# A nanobody against a VRR-NUC domain-containing protein

The target is a VRR-NUC domain-containing protein, possibly just one domain of it. The binder is a 113-residue nanobody (VHH), and both chains are numbered sequentially.

Target sequence: MRRAAKVDANQTEIVQALRQIGCTVEHLHSVGRGCPDLLCGFRNNNYLLEVKDGSKPKSSRKLTPDQVIWHETWRGRVYVVESVDQAITVIQKG

Starting nanobody: DVQLQASGGGSVQAGGSLRLSCVASQNISSFIILGWYRQVPGSQRERVALISSDTTYYAGSVEGRFTISRDNAKNSIYLQMNNLKPEDSAVYYCRARSHRWYWGQGTQVTVSS

Computed backbone of the complex, before any changes:
Amino acid sequence: MRRAAKVDANQTEIVQALRQIGCTVEHLHSVGRGCPDLLCGFRNNNYLLEVKDGSKPKSSRKLTPDQVIWHETWRGRVYVVESVDQAITVIQKG
Amino acid sequence: DVQLQASGGGSVQAGGSLRLSCVASQNISSFIILGWYRQVPGSQRERVALISSDTTYYAGSVEGRFTISRDNAKNSIYLQMNNLKPEDSAVYYCRARSHRWYWGQGTQVTVSS
């Protein structure tokens, strides 16, 4: 199914790029209930990243209902990133 | 930083309508969740309505009576409140979330029976 491969490619590219600049990256897919996709460590900070494919229409980049609730209730920072460049920008701005 | 200013509150009789507005000092398209909350003195703040992209969420007590909407060009979110009841009396606050929450000043809504 091409949809799964394209989604995997975007997140895979983001993870690869983050690791190349020195981040540690953990996948959080098994947590469920709207939890963000990635936990990243860089220069003494932790980042939670929700990955969306910026090449897709806005309707395909929406938060799911579970994600909306997760973000609404979470009391820490959570970033939505839609590209490698956005992910790197978030991490490097600290 | 980010400022949120709620307005449009006032006094109205039960069955009436009000429209609340909340204007942001920055582009609201950068926020992933926008919302209205309300608080009666001495009580915890209650979630009233949320909008994320074009999807809306409502508390059960207001569903069918209240409508949240947004106008990105005016950096505004709105709460249309119809068929108001005395139990809707509260201070209403708007909030916006990007990677973190930002809070606004509240506006008083008073519904008399």
């Amino acid at each position: 199914m091409r949809r799964a491969a394209k989604v995997d490619a975007n997140q895979t590219e983001i993870v690869q790029a983050l690791r190349q600049i020195g981040c540690t990256v953990e996948h959080l897919h098994s947590v469920g209930r709207g939890c963000p996709d990635l936990l990243c460590g860089f220069r003494n900070n932790n980042y939670l990243l929700e990955v969306k494919d910026g090449s897709k229409p806005k309707s395909s980049r929406k938060l799911t209902p579970d994600q909306v609730i997760w973000h609404e209730t979470w009391r820490g920072r959570v970033y939505v990133v839609e590209s490698v460049d956005q992910a790197i920008t978030v991490i490097q701005k600290g | 930083d980010v400022q949120l200013q709620a307005s449009g509150g006032g006094s109205v009789q039960a069955g009436g309508s009000l429209r609340l507005s909340c204007v942001a000092s920055q582009n609201i398209s950068s926020f992933i969740i926008l919302g209205w909350y309300r608080q009666v003195p001495g009580s915890q703040r209650e979630r009233v309505a949320l909008i994320s992209s074009d999807t809306t969420y409502y508390a059960g007590s207001v569903e069918g009576r209240f409508t949240i909407s947004r106008d990105n060009a005016k950096n505004s979110i709105y709460l249309q409140m119809n068929n108001l009841k005395p139990e809707d009396s509260a201070v209403y606050y708007c909030r916006a979330r990007s990677h973190r929450w930002y809070w606004g000043q509240g506006t008083q809504v008073t519904v008399s029976s």

The site centers on a target helix bearing Pro65, Val68, His71 and Glu72, flanked by a loop with Lys62 and Leu63 and a strand with Tyr79 and Val80. The nanobody starts with all three CDRs in contact, while its framework residues Tyr37 and Arg47 form a hydrogen bond and a salt bridge, respectively, with Glu72.

Every structure and effect on binding here comes from computation, not experiment. Each design is compared with the parent sequence, meaning the best one so far.

## 1. T55I/H99L

Binding after T55I/H99L is predicted to be much weaker. In the parent, CDR2's Thr55 has no steady target contact, while CDR3's His99 lies against the target's Arg77 and Tyr79 and forms a backbone hydrogen bond with Val78. The variant cannot be placed reliably, and neither substitution can be blamed alone.

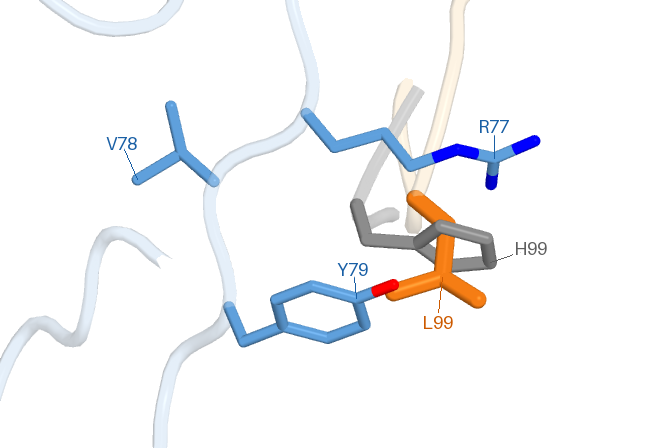
H99L overlaid on the parent's pose near Arg77, Val78 and Tyr79, with the old side chain gray, the new one orange and target residues blue. Throughout, dashed lines are the polar contacts of just the one model drawn; some don't hold up in repeat predictions, and the text doesn't count them.

## 2. Y57D

Versus the parent sequence, Y57D is predicted to bind much worse. The CDR2 tyrosine covers the target's Pro65 and Val68, and with aspartate no dependable pose emerges. A short, charged side chain is probably a poor cover for this nonpolar patch.

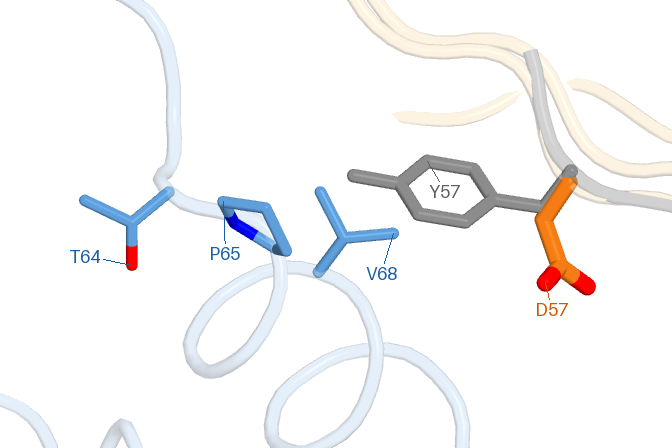
Y57D overlaid on the parent's pose near Thr64, Pro65 and Val68.

## 3. R95N

The R95N variant is expected to bind less strongly. Arg95, at the base of CDR3, has no steady target contact, yet the pose becomes uncertain with asparagine. The contacts do not explain the loss.

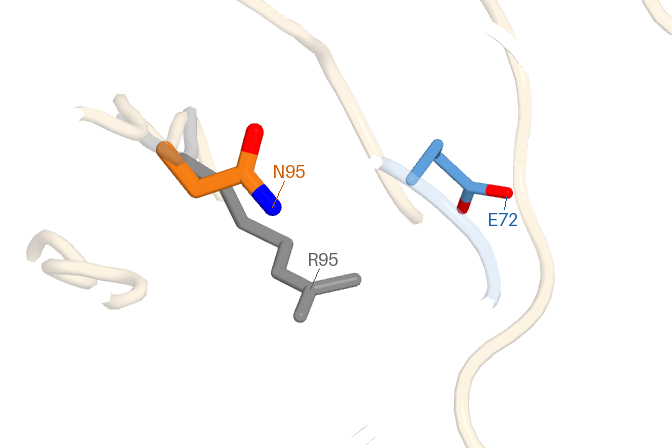
R95N with the target's Glu72.

## 4. Y57R

Predicted binding after Y57R is weaker. Arginine reaches the target's Ile69 but gives up the tyrosine's contacts with Pro65 and Val68. Together with the aspartate result, this suggests that the patch suits an aromatic ring better than either charge.

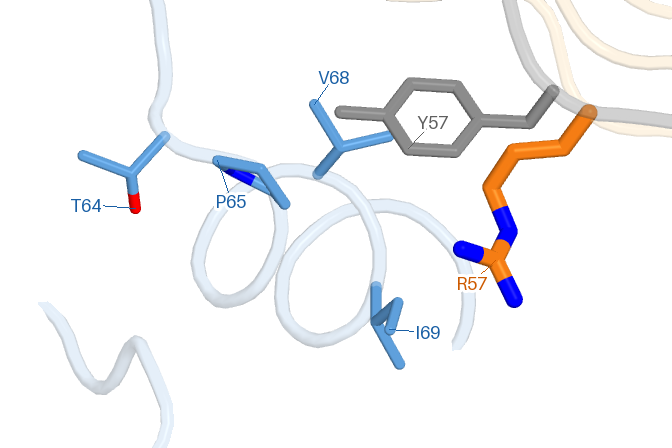
Y57R with Thr64, Pro65, Val68 and Ile69.

## 5. H99M

Against the parent sequence, H99M binds worse in the model, with no well-defined pose. Flexible methionine may fit less well than the histidine ring beside the target's Arg77 and Tyr79, where the backbone has to line up with Val78.

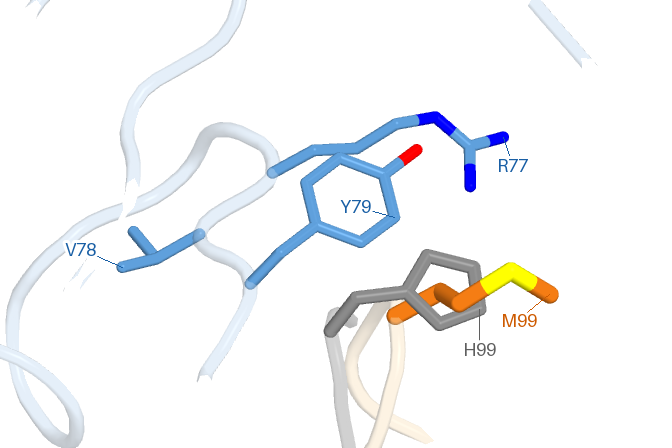
H99M overlaid on the parent's pose near Arg77, Val78 and Tyr79.

## 6. I32F/H99R

The I32F/H99R variant is predicted to bind far less strongly. CDR1's Ile32 normally rests against the target's Leu63 and Val80, but the variant has no reliable placement. Arginine at 99 could be repelled by the target's Arg77, and the phenylalanine's own effect cannot be separated out.

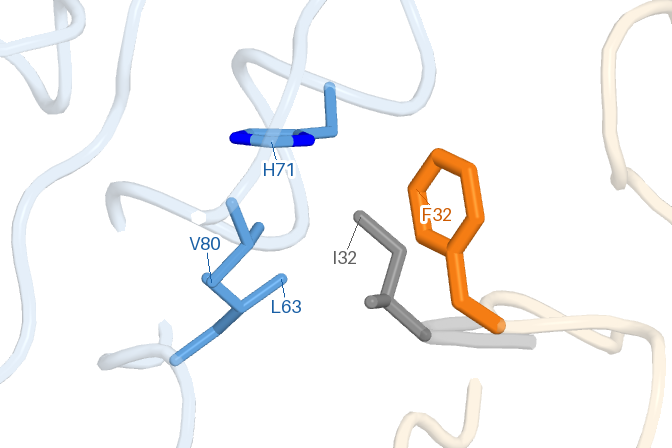
I32F with Leu63, His71 and Val80.

## 7. S98R/H99L

Binding after S98R/H99L is computed to be weaker. CDR3's Ser98 only grazes the target's Val78, and arginine finds no steady partner. Leu99 keeps Tyr79 but loses Arg77 and the backbone bond to Val78. Elsewhere, gains such as a hydrogen bond from the binder's Thr55 to the Leu63 backbone apparently fail to offset contacts lost by its Ile32, Ser53 and Arg97.

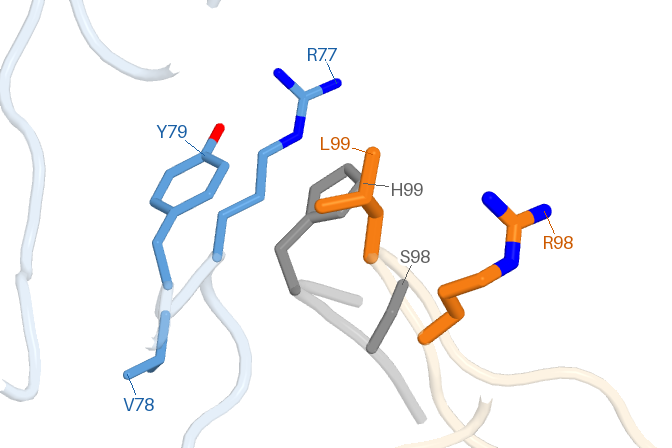
S98R/H99L with Arg77, Val78 and Tyr79.

## 8. I33V/H99M

Versus the parent sequence, I33V/H99M is expected to bind much worse, and its pose is unresolved. CDR1's Ile33 sits against the target helix at Val68, His71 and Glu72. The drop exceeds that for H99M alone, so the shorter valine probably adds to the damage by filling this space less well.

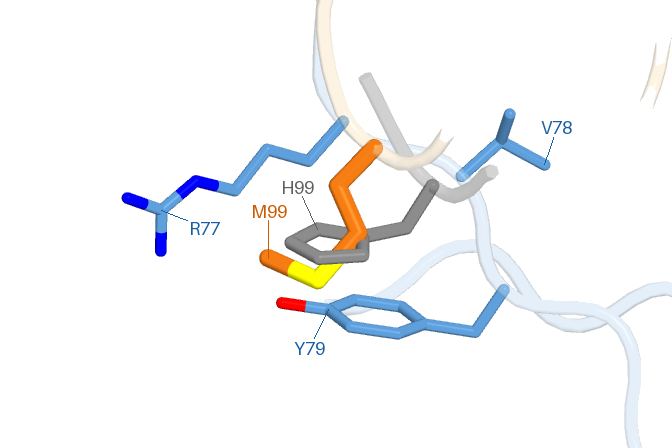
H99M with Arg77, Val78 and Tyr79.

## 9. L50W

The L50W variant probably binds less strongly, according to the prediction. Like leucine, tryptophan at this CDR2 position touches the target's Glu72, and it also reaches Val68. However, the binder's Trp101 loses its hydrogen bond to the Glu72 backbone, so the extra bulk may disturb the surrounding fit.

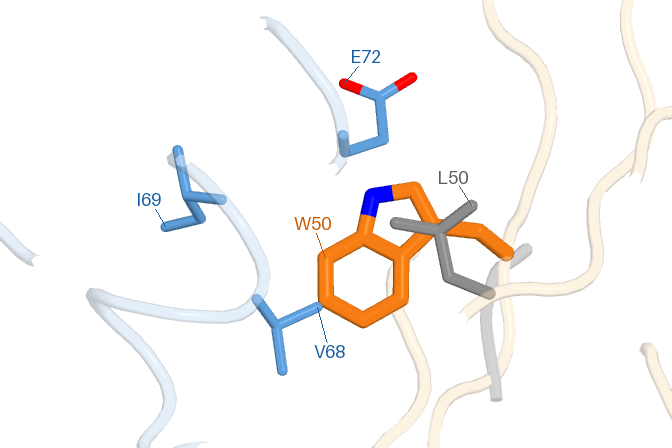
L50W with Val68, Ile69 and Glu72.

## 10. S53D

Predicted binding after S53D is about the same. Serine and aspartate at this CDR2 position both touch the target's Lys62, and the added charge produces no salt bridge. The substitution is not kept.

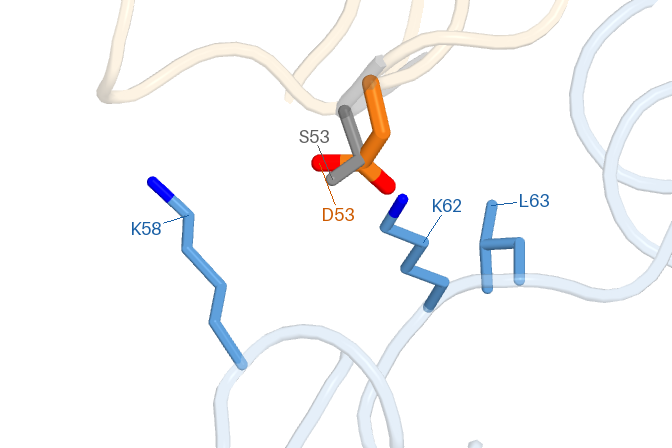
S53D with Lys58, Lys62 and Leu63.

## 11. L50H

Compared with the parent sequence, L50H is modelled as binding much worse. Leucine's contact with the target's Glu72 gives way to an uncertain pose. Since tryptophan also loses ground, this spot may suit an aliphatic side chain better than a rigid ring.

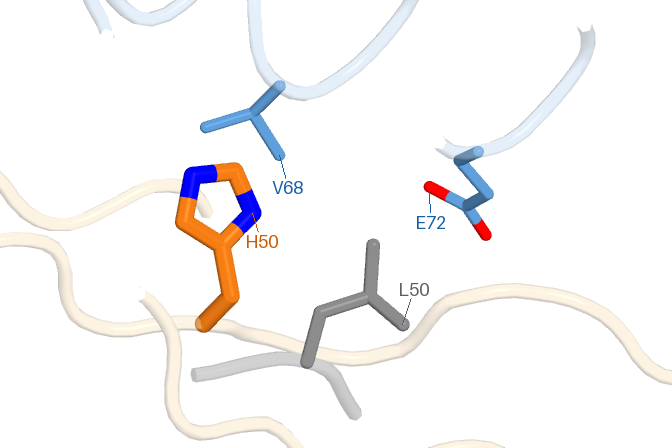
L50H with Val68 and Glu72.

## 12. D54M

The D54M variant is expected to bind far less strongly and has no convincing pose. CDR2's Asp54 only brushes the target's Lys62, too little to explain the loss. Its charge or its influence on the loop's shape may matter.

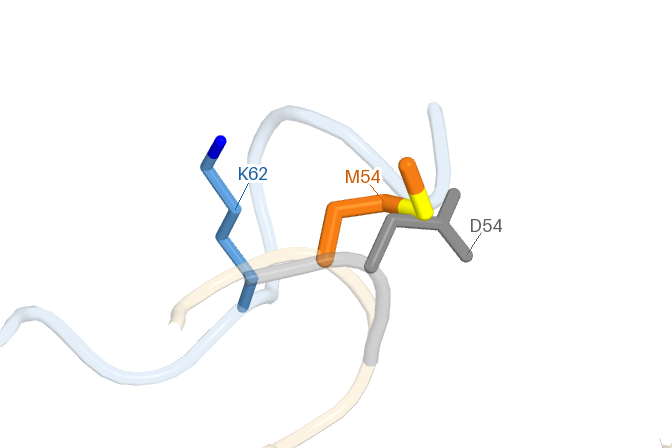
D54M with Lys62.

## 13. I32Y/R97L

Binding after I32Y/R97L is predicted to be much stronger, and this design becomes the parent sequence. Tyr32 keeps isoleucine's contacts with the target's Leu63 and Val80, extends to Lys52 and Glu82, and hydrogen-bonds to Glu82. In CDR3, Arg97's hydrogen bonds to the backbone of His71, Trp74 and Gly76 disappear, while Leu97 stays against His71 and adds Val80.

The pose shifts as well. The binder's Ser30 gains a backbone hydrogen bond to Lys58, and its Ile33 trades His71 and Glu72 for Leu63. His99 leaves Arg77 and now pairs its backbone with that of Val80. Better coverage of the nonpolar surface, with a polar tip reaching Glu82, plausibly explains the gain, though neither substitution is tested alone.

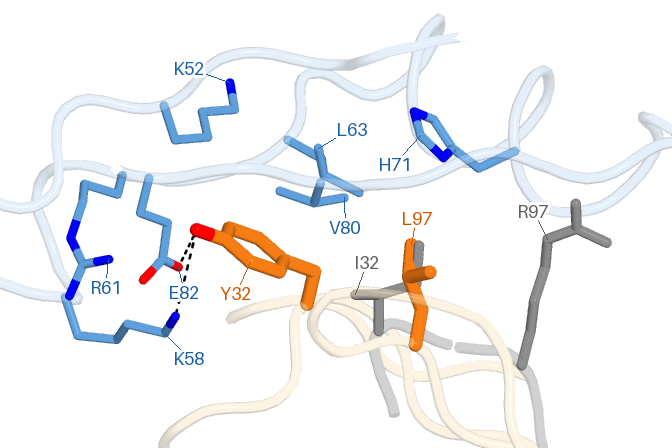
I32Y/R97L with Lys52, Leu63, His71, Val80 and Glu82.

## 14. S30G/Y32R

Versus the new parent sequence, S30G/Y32R is predicted to bind much worse, with no trustworthy pose. Arginine removes the ring that spans the target's Leu63 and Val80 and could put positive charge near Lys52. Glycine may also loosen CDR1 where it bonds to Lys58, so either substitution could be responsible.

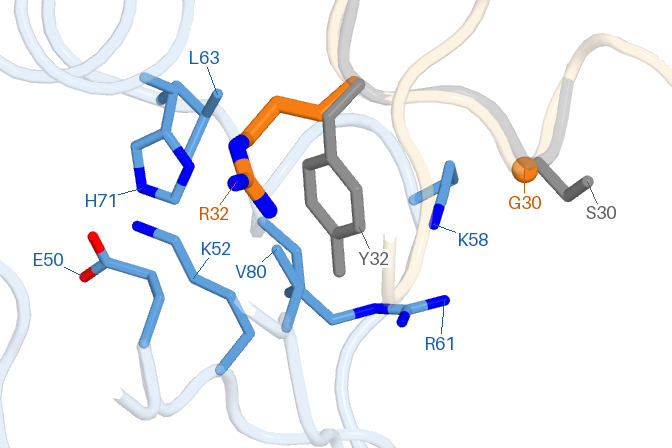
S30G/Y32R overlaid on the parent's pose near Lys52, Lys58, Leu63 and Val80.

## 15. S29D

The S29D variant is expected to bind more strongly and is carried forward with I32Y/R97L. Both serine and aspartate at this CDR1 position make only marginal contact with the target's Lys58. The contacts therefore do not account for the gain, although longer-range attraction to the lysine could contribute.

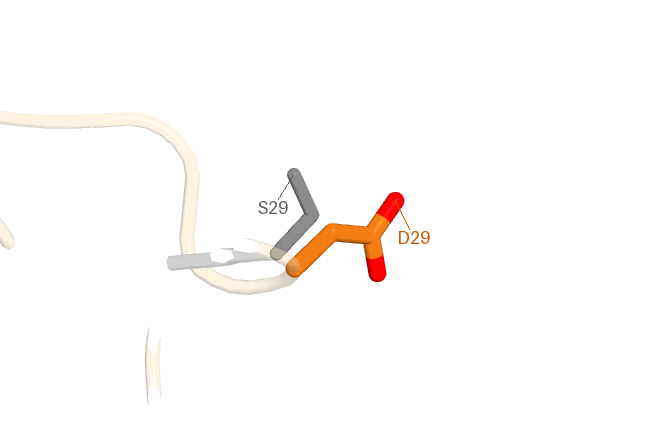
S29D, with no target residue close enough to be drawn.

## 16. I33Q/R100Y

Binding after I33Q/R100Y is computed to be weaker. Gln33 retains the target's Leu63 and Val68 and adds a hydrogen bond to the Val68 backbone. In CDR3, Tyr100 keeps arginine's contact with Tyr79 and adds Arg77, and the binder's Asp29, Tyr32 and Arg95 also gain contacts. The cost of burying a polar amide among nonpolar residues may outweigh these additions, but the two substitutions are not separated.

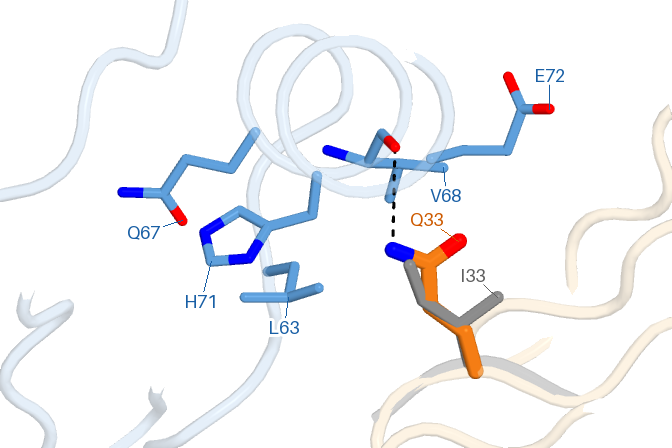
I33Q with Leu63, Val68, His71 and Glu72.

## 17. Y32V/I33L

Against the parent sequence, Y32V/I33L binds much worse in the model and cannot be positioned with confidence. Valine lacks tyrosine's reach and the hydroxyl that bonds to the target's Glu82, while leucine changes the shape presented to Leu63 and Val68. Either change could contribute.

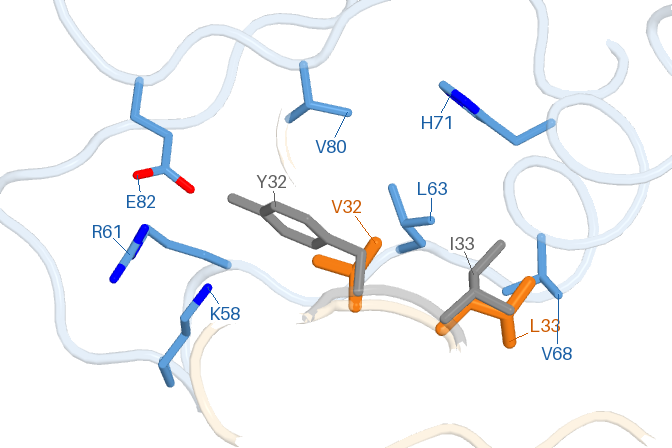
Y32V/I33L overlaid on the parent's pose near Leu63, Val68, Val80 and Glu82.

## 18. D29E

The D29E variant is predicted to bind about as strongly, and Asp29 stays. Glutamate also only skims the target's Lys58. The tie is consistent with charge mattering more than side-chain length here.

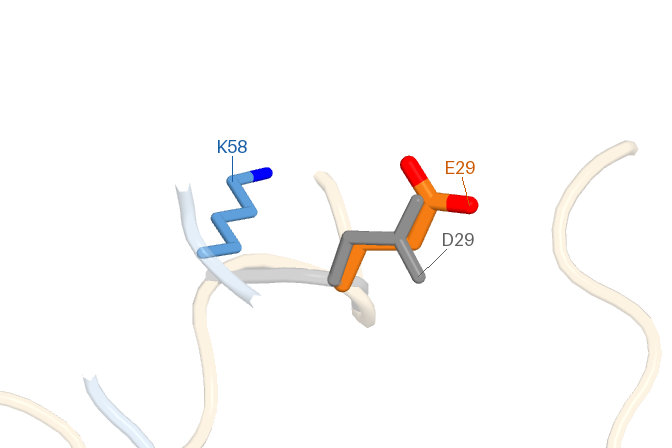
D29E with Lys58.

## 19. H99Y/W101H

Predicted binding after H99Y/W101H is much weaker. Tyr99 meets the target's Gln86 and Thr89 but lacks histidine's backbone bond to Val80. Trp101 lies against His71 and Glu72 and bonds to the His71 backbone, whereas His101 touches Tyr79 and bonds to the Val78 backbone. Together the substitutions seem to pull CDR3 away from its anchors on the helix and strand.

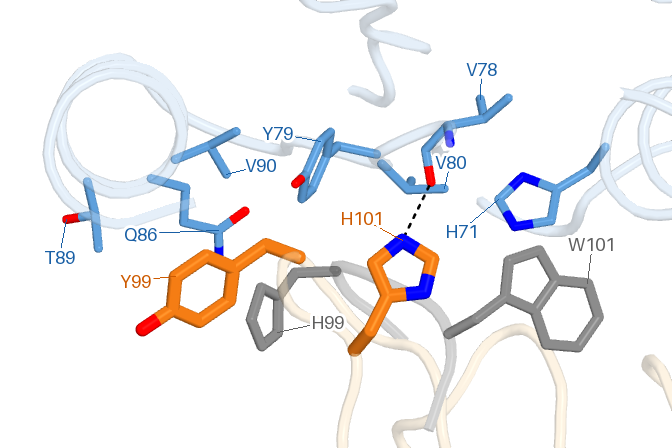
H99Y/W101H with His71, Val78, Tyr79, Val80, Gln86 and Thr89.

## The resulting nanobody

The best design overall is design 15, carrying S29D/I32Y/R97L. It is predicted to bind far better than the starting nanobody, with moderate confidence in the modelled interface.

Final sequence: DVQLQASGGGSVQAGGSLRLSCVASQNIDSFYILGWYRQVPGSQRERVALISSDTTYYAGSVEGRFTISRDNAKNSIYLQMNNLKPEDSAVYYCRALSHRWYWGQGTQVTVSS

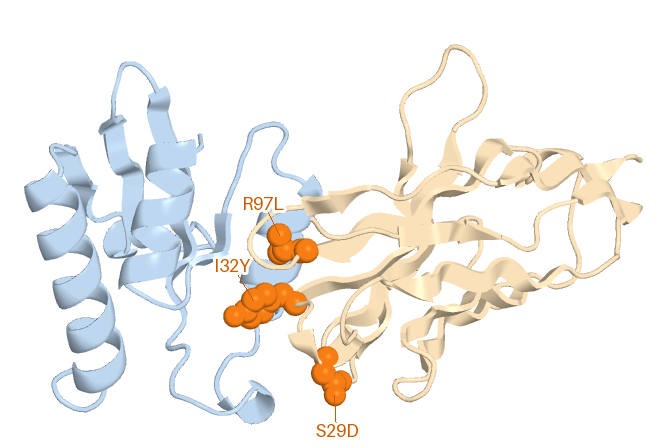
The final complex, with the target pale blue, the binder pale orange and the side chains that differ from the start as orange spheres.

## What this target wants from a binder

The predictions favor covering the target's Leu63, Val68, His71 and Val80 with well-fitting, largely nonpolar side chains. On the binder, that means tyrosine at 32, whose hydroxyl also reaches Glu82, together with leucine at 97, isoleucine at 33 and tyrosine at 57.

The target's Glu72 is held by the binder's Tyr37 and Arg47, neither of which is varied, with Leu50 and Trp101 alongside. His99 supplies backbone pairing with the target strand, and every design that replaces it is predicted to bind worse. At the rim, the predictions favor an acidic residue at 29 and accept serine or aspartate at 53.

They argue against charge at 57, rings at 50, and replacing Asp54 with methionine or Arg95 with asparagine, even though those last two positions make little direct contact. Added contacts alone are a poor guide, since L50W and I33Q/R100Y both gain some and still lose predicted affinity.